# Side-chain swaps in a minibinder against UPF0587 protein v1g245604

The target was UPF0587 protein v1g245604 from Schistocerca.

Target sequence: MVRFSVYVKAETENVETLFFNPDEYVWNIMVKCANCKEVYDNWQTLCKSVTKPLRVGRGYVHYSSKCKFCKMENSIIIMEDSMKPYDGNRNDFQPIATFECRGIELMGIRPGGGWIVTTKRNNSTFTDINLDEDYVEYNEEGVLSILDFECQVRRS

Starting binder sequence: GQEEEERERRRELRRQLVKMIIKQFKKVAKKASPKQKKDALQRLKEILKQARIIDKAPDFKDAVKFVKELFEEAQRELEELLQQQ

A model of the two together, with the target as the first chain:
Amino acid sequence: MVRFSVYVKAETENVETLFFNPDEYVWNIMVKCANCKEVYDNWQTLCKSVTKPLRVGRGYVHYSSKCKFCKMENSIIIMEDSMKPYDGNRNDFQPIATFECRGIELMGIRPGGGWIVTTKRNNSTFTDINLDEDYVEYNEEGVLSILDFECQVRRS
Amino acid sequence: GQEEEERERRRELRRQLVKMIIKQFKKVAKKASPKQKKDALQRLKEILKQARIIDKAPDFKDAVKFVKELFEEAQRELEELLQQQ
């Protein structure tokens, strides 16, 4: 069992916080089998609100698979208390979530859609933001931007 | 290594270009009608996508050249929107 934390950083203007709805947000992850070290061909998805029962033992996980090469079973749990918003007032990598992985390693994340921003100037909220690309808007508050969004996965 | 350092240099140039273009957009937006602002914002979004070519420049010297060319074009395009709307 290994824990991986996702850190994010972005160049922002007029951003107080950047987050998502924890129950609806779809995590897009790149993973590798911990046993045979094969990297999965495609991005995998998981969501806090979608659970799967464990095959062995009791409880639920948010992701489950079997390595197509070595046939080892693996699972991922999103640590619910770990999901935190990004503070737009800082310019550094900040942790936004931690995953507990069994038999699988988290290699990368892409942000996708579903992001929610709260602005500094008027505390306005913008939803359904896709951060796979740079985001810019202009209104009576001036420019709102989220540029160069970066994700890092760190083993803890 | 050296490849990662080179990629970061190009990303930094692109960030600088993007900041300059957004600054130019702000100047244009102050003088613009609501329709002109909407058109300029759409053009800004397209220019930001074009700026990604800087990440793919063969070397740093070419990246600098791309930055200069893209900024001049963006400046022209944004100013032109004010005159033709």

All structures here were predicted, and every binding outcome was computed from them rather than measured.

## 1. K45L

Predicted binding strength for the K45L variant seemed far lower than for the starting design. Lys45, on the binder's second helix, had formed a salt bridge with the target's Glu137, which uncharged leucine cannot do. That loss may have contributed, but the variant could not be placed reliably on the target, so the cause stayed uncertain. The starting sequence remained the working design.

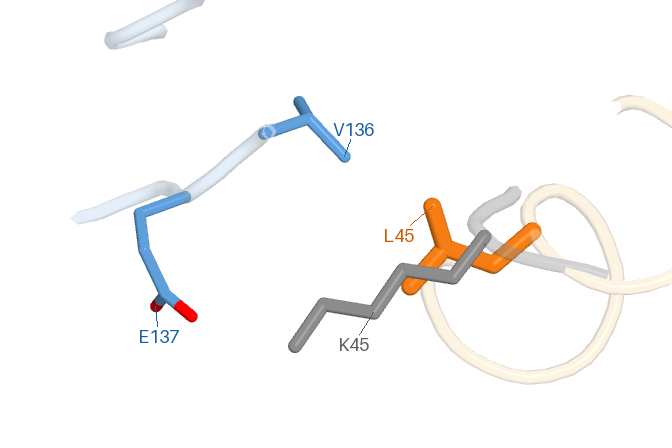
K45L near the target's Val136 and Glu137, with the variant laid onto the earlier design's pose, the old side chain in gray, the new one in orange and target residues in blue. Dashes in these pictures mark polar contacts in a single prediction; some don't hold up in repeat predictions, and the text doesn't count them.

## 2. A29H + L44I + L48M + K49R

The model suggested that A29H + L44I + L48M + K49R left affinity for the target far lower than before. The binder's Ala29, on helix 1, had rested against the target's Tyr138. On helix 2, Leu44 and Leu48 had covered the target's Val136, and Lys49 had paired with its Glu133. The swaps kept the positive charge but enlarged or reshaped the nonpolar contact residues. No dependable complex emerged, no single swap could be blamed, and the set was dropped.

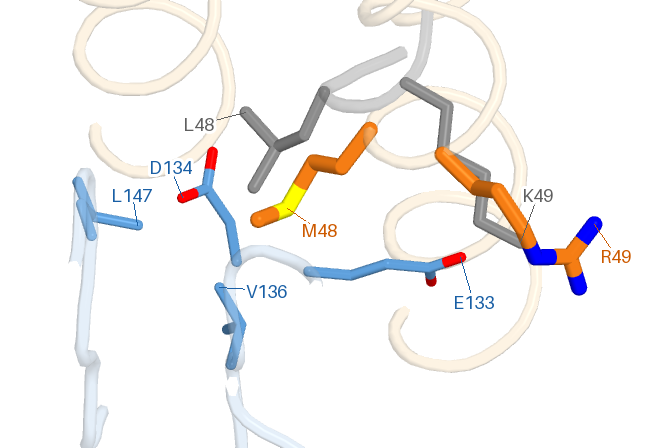
L48M and K49R with the target's Glu133, Asp134, Val136 and Leu147.

## 3. K26E

In terms of predicted binding, K26E made the binder superior to the working design. Lys26, on helix 1, had bridged to the target's Glu13 and leaned on its Val143. Glutamate reversed the charge and gave up the bridge, keeping only the Val143 contact. The bridge was evidently dispensable, though the contacts did not explain the gain. K26E was carried forward.

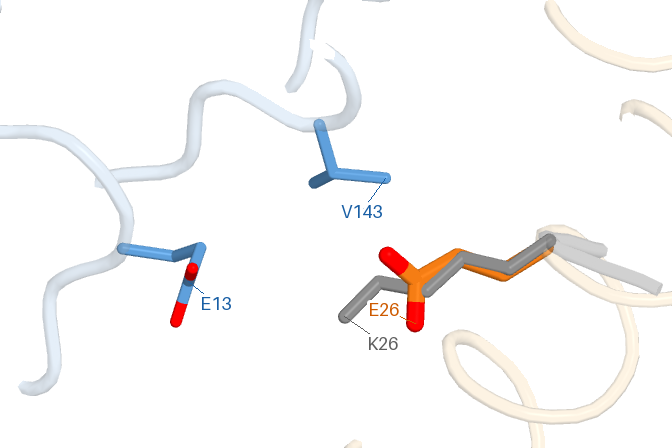
K26E with the target's Glu13 and Val143.

## 4. L78F

Summed up in a word, the prediction for L78F was "better". Position 78 lay on the binder's third helix, and neither leucine nor phenylalanine made lasting contact with the target. The larger ring may have helped the binder's own helices fit together, but nothing at the interface accounted for the result. L78F joined the working design.

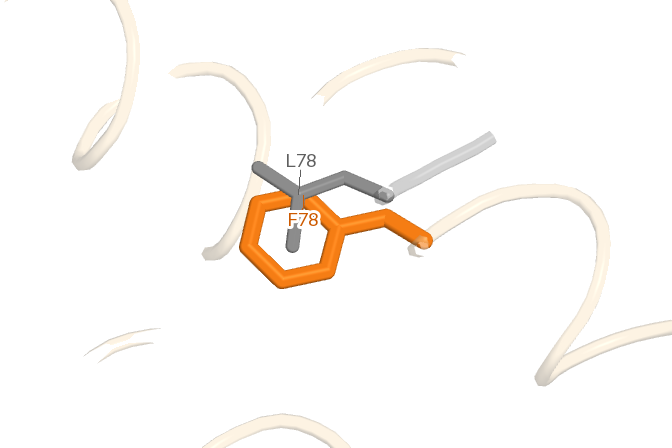
L78F, with no target residue close enough to be drawn.

## 5. F25L + K49R + R52K

Computed binding strength for F25L + K49R + R52K seemed far lower than for the working design. On helix 1, Phe25 had spanned the target's Tyr138 and Val143, whereas the smaller leucine reached only Val143. On helix 2, Arg49 did not keep lysine's bridge to the target's Glu133, although Lys52 preserved arginine's pairing with Asp134 and Asp148.

The binder's Lys45 also lost its bridge, and new contacts from its Arg15, Val18 and Glu26 did not compensate. Losing the contact between aromatic rings was a plausible cause, but it was not isolated. The swaps were discarded.

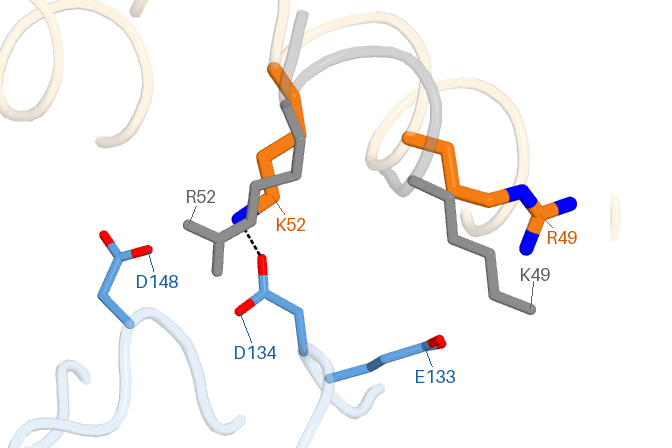
R52K and K49R with the target's Glu133, Asp134 and Asp148.

## 6. F25I + K30L + L48G

Modelling suggested that F25I + K30L + L48G left affinity far lower than before. Isoleucine removed the binder ring that had met the target's Tyr138 and Val143, and leucine replaced a helix 1 lysine that had only grazed Tyr138. Glycine removed the side chain covering the target's Val136 and also tends to destabilize helices. The model found no convincing bound arrangement, so these effects could not be separated. The working design stood.

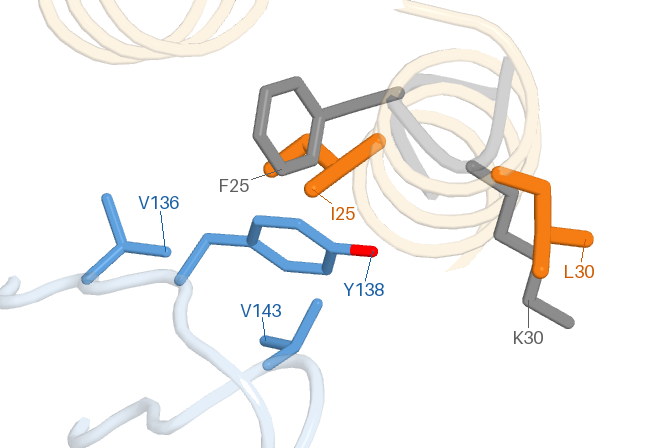
F25I and K30L near the target's Val136, Tyr138 and Val143, with the variant laid onto the earlier design's pose.

## 7. L41F

As far as predicted binding went, L41F made the binder inferior to the working design. Leu41, on helix 2, had lain against the target's Val136 and Glu137, and phenylalanine reached Tyr138 as well. The binder's Arg14, Arg15 and Val18 gained contacts too, but its Leu44 came off Val136, and its Lys45 and Lys49 lost their salt bridges. In these surroundings, the bulkier ring may have shifted how helix 2 sat. Leucine was retained.

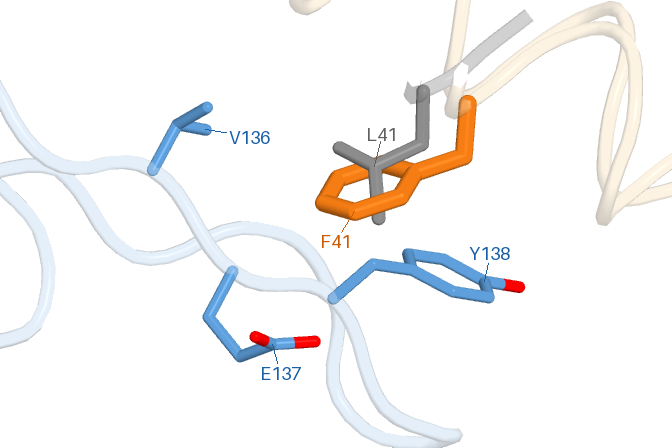
L41F with the target's Val136, Glu137 and Tyr138.

## 8. R11K

In a word, the computed effect of R11K was neutral. Arg11, on helix 1, had formed a salt bridge with the target's Glu150, which the shorter lysine only brushed. The charge was conserved, and that particular pairing apparently mattered little. The swap was not adopted.

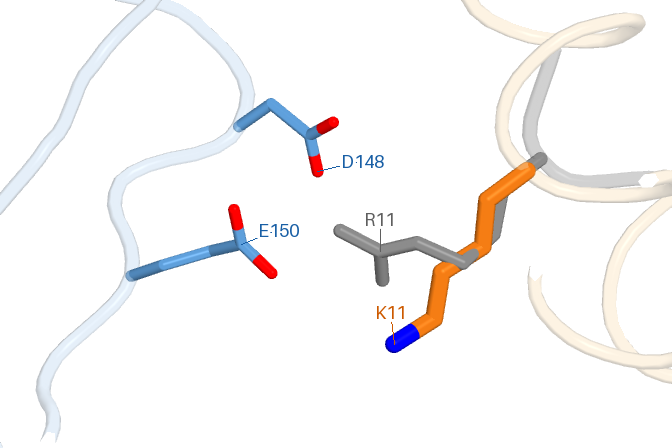
R11K with the target's Asp148 and Glu150.

## 9. D59T

Predicted binding strength for the D59T variant seemed level with the working design. Asp59 sat in a binder loop and had no persistent contact with the target, and neither did threonine. Removing a negative charge there made no evident difference, and aspartate stayed.

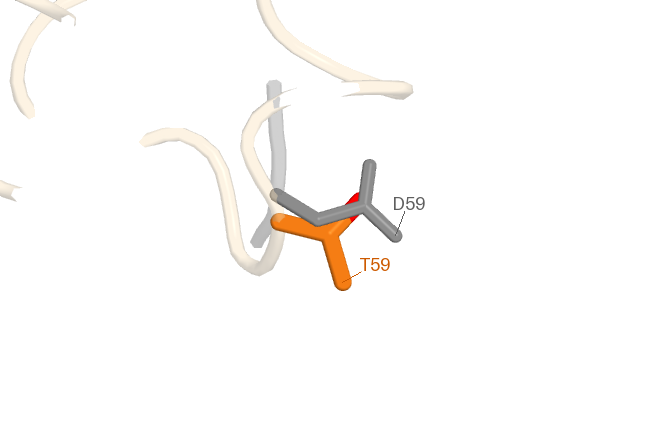
D59T, with no target residue near enough to show.

## 10. L44T

The model suggested that L44T left affinity lower than before. Leu44, on helix 2, had pressed against the target's Val136, and the shorter, more polar threonine no longer held that contact. The binder's Val18 and Ile22 picked up the target's Leu147, without making up the difference. Since this swap came alone, it pointed to the value of nonpolar cover over Val136. Leu44 was kept.

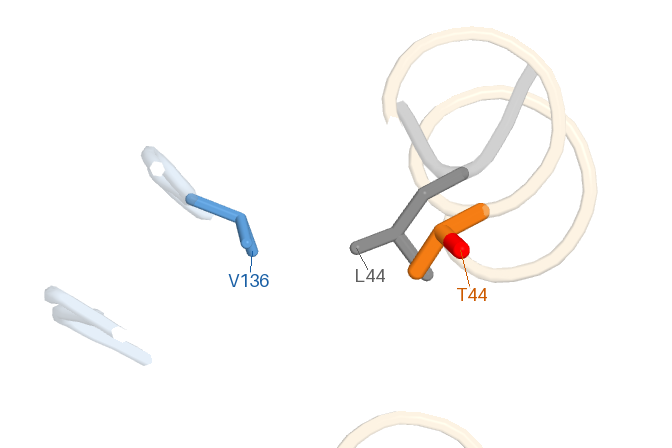
L44T with the target's Val136.

## 11. R14K + V18I + L48V

In terms of modelled binding, R14K + V18I + L48V made the binder superior to the working design. On helix 1, Lys14 kept arginine's bridge to the target's Asp148 and added Asp134, while Ile18 settled against the target's Leu147, which valine had hardly reached. On helix 2, Val48 still covered the target's Val136 and also met Asp134.

The binder's Arg11 gained Asp148 and its Arg15 gained Glu11, while its Lys37 came off Tyr138 and its Leu41 and Lys45 came off Val136. Fuller nonpolar contact and added charge pairing could each have helped, but no swap could be credited alone. All three were carried forward.

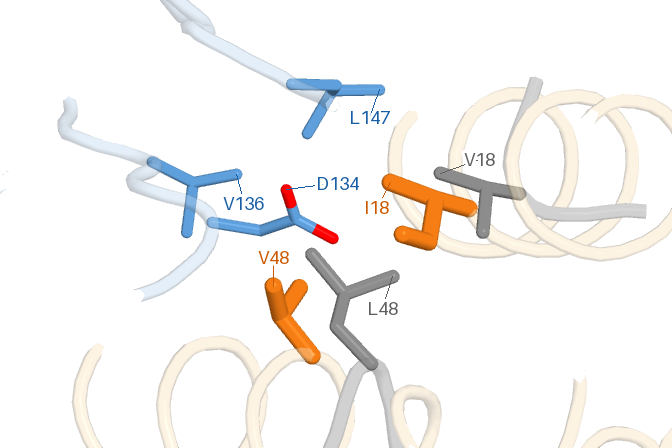
L48V and V18I with the target's Asp134, Val136 and Leu147.

## 12. R11K

On this updated design, the one-word prediction for R11K was "neutral". Arg11 had been lying against the target's Asp148 and bridging to Asp148 and Glu150. Lysine kept the touch on Asp148 without the bridges, again suggesting that they added little. The working design was unchanged.

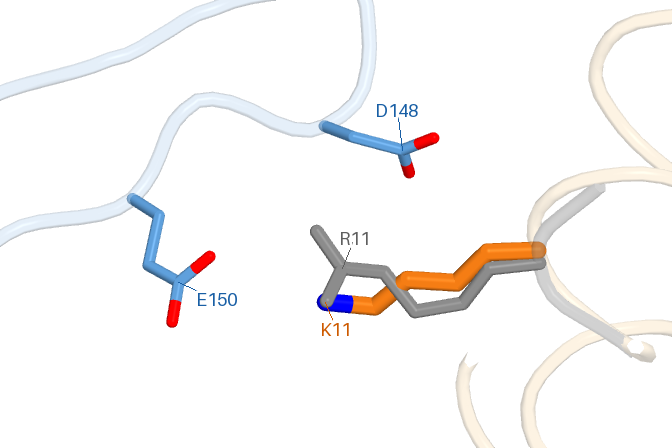
R11K with the target's Asp148 and Glu150.

## 13. R11K + R15Q + A29P + L41F

Expected binding strength for R11K + R15Q + A29P + L41F seemed far lower than for the working design. Lys11 still bridged to the target's Glu150 but not to Asp148. Gln15, on helix 1, stayed against the target's Glu11 and Leu147 but traded arginine's salt bridge with Asp148 for a hydrogen bond. Pro29 lost alanine's contact with the target's Tyr138, while Phe41 added Val136 to leucine's contacts.

The binder's Lys19 gained a bridge to Glu11, and its Lys45 lost its links to Glu137 and the Val136 backbone. Weaker charge pairing and a helix-disrupting proline were both plausible causes, though neither was tested alone. The set was dropped.

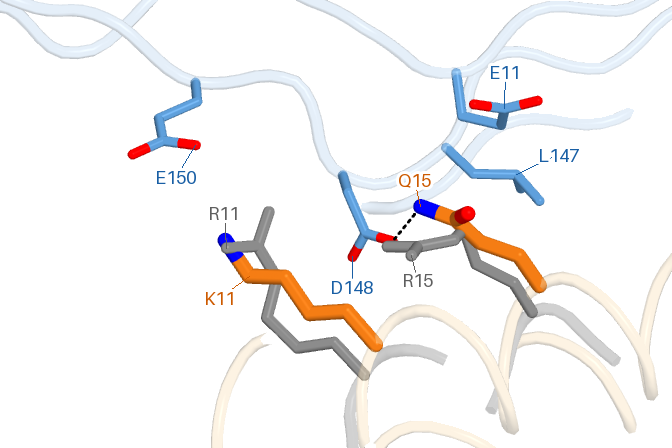
R15Q and R11K with the target's Glu11, Leu147, Asp148 and Glu150.

## 14. R11K + L41F + D55A + L81I

The model suggested that R11K + L41F + D55A + L81I left affinity higher than before. Lys11 touched the target's Asp148 without arginine's bridges, and Phe41 spread across the target's Val136, Glu137 and Tyr138. Asp55, on helix 2, had sat close to the like-charged Asp148, and alanine removed that pairing. Position 81, on helix 3, stayed clear of the target.

The binder's Ala29 lost Tyr138, and its Lys45 lost Glu137 and the Val136 backbone. Relief of repulsion was an appealing explanation, since R11K alone had been neutral and L41F alone had hurt an earlier design, but D55A was not isolated. All four swaps entered the working design.

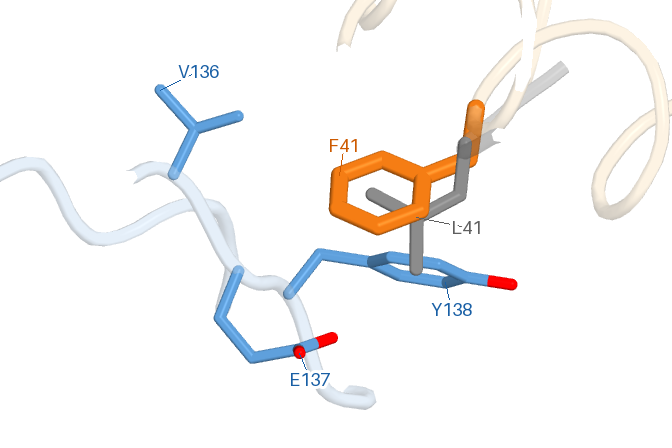
L41F with the target's Val136, Glu137 and Tyr138.

## 15. F41R

For predicted binding, F41R put the binder on par with the working design. Arginine gave up the ring's contact with the target's Val136, stayed against Tyr138 and formed a salt bridge with Glu137. The binder's Lys45 also regained its links to Glu137 and the Val136 backbone. Polar gains apparently balanced the lost nonpolar contact, and Phe41 remained.

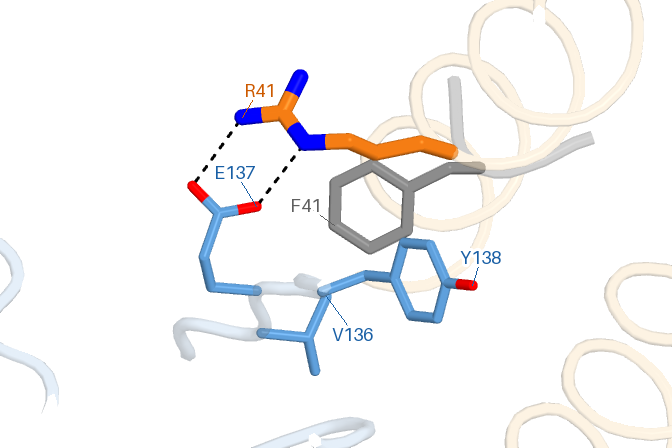
F41R with the target's Val136, Glu137 and Tyr138.

## 16. K37Q

If the prediction for K37Q came down to a word, it was "neutral". Lys37, on helix 2, had lain along the target's Tyr138, which the shorter, uncharged glutamine only skimmed. That contact seemed to contribute little, and lysine was left in place.

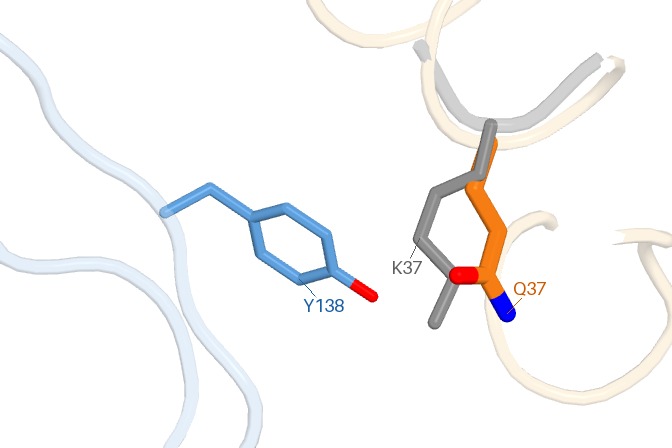
K37Q with the target's Tyr138.

## 17. K14N + I18M + F25I + F41D

Modelled binding strength for K14N + I18M + F25I + F41D seemed far lower than for the working design. Asparagine removed the binder charge that had paired with the target's Asp134 and Asp148, and flexible methionine replaced the isoleucine on its Leu147. The binder rings flanking the target's Tyr138 were both lost, with Asp41 bringing a negative charge to a position that had faced Glu137. No trustworthy complex was obtained, so these remained suspected causes. None of the swaps was kept.

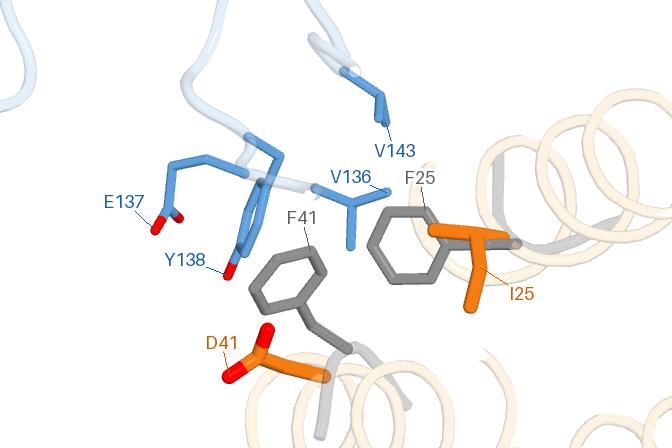
F41D and F25I near the target's Val136, Glu137, Tyr138 and Val143, with the variant laid onto the earlier design's pose.

## 18. R7A

The model suggested that R7A left affinity about where it was. Position 7, early in helix 1, did not engage the target consistently as either arginine or alanine, so its charge appeared unimportant. The swap was not taken up.

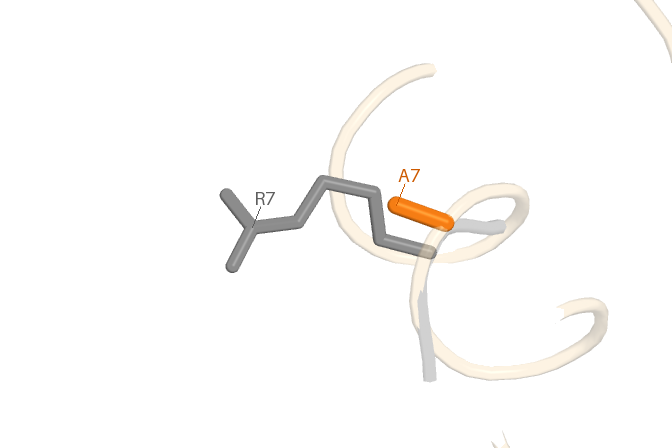
R7A, with no target residue within drawing range.

## The resulting design

Candidate 14 was the best overall, carrying R11K + R14K + V18I + K26E + L41F + L48V + D55A + L78F + L81I. It was predicted to bind far better than the starting design, and its modelled interface was confident.

Final binder sequence: GQEEEERERRKELKRQLIKMIIKQFEKVAKKASPKQKKDAFQRLKEIVKQARIIAKAPDFKDAVKFVKELFEEAQREFEEILQQQ

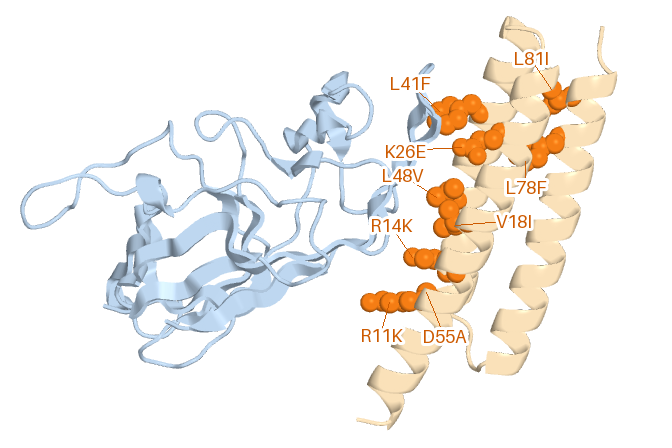
The whole final complex, with the target in pale blue, the binder in pale orange and side chains that differ from the start as orange spheres.

## What the predictions favored

The predictions favored nonpolar cover from helices 1 and 2 over the target's strand residues Val136, Tyr138, Val143 and Leu147. The binder's Leu44 and Val48 covered Val136, Ile18 met Leu147, Ile22 and Glu26 met Val143, and Phe25 spanned Tyr138 and Val143. Leucine at 44 had the most direct support. Every candidate lacking Phe25 fared far worse, though each carried other swaps. Position 41 depended on its surroundings, with phenylalanine and arginine comparable in the final design.

Near the target's acidic loop residues Asp134 and Asp148, the favored design had positive charge at binder positions 14 and 15 and no negative charge at 55. Not every salt bridge mattered: those from position 11 were dispensable, and glutamate outperformed the bridging lysine at 26. Lys45 also lost its bridge in the best design, although leucine there had been strongly disfavored at the start. Away from the interface, phenylalanine was preferred to leucine at 78.

The changes to avoid were a small polar residue at binder position 44 and leucine at 45. On the weaker evidence of combined swaps, so were losing the ring at 25, removing the charge at 14 or 15, aspartate at 41, and proline or glycine within the contacting helices.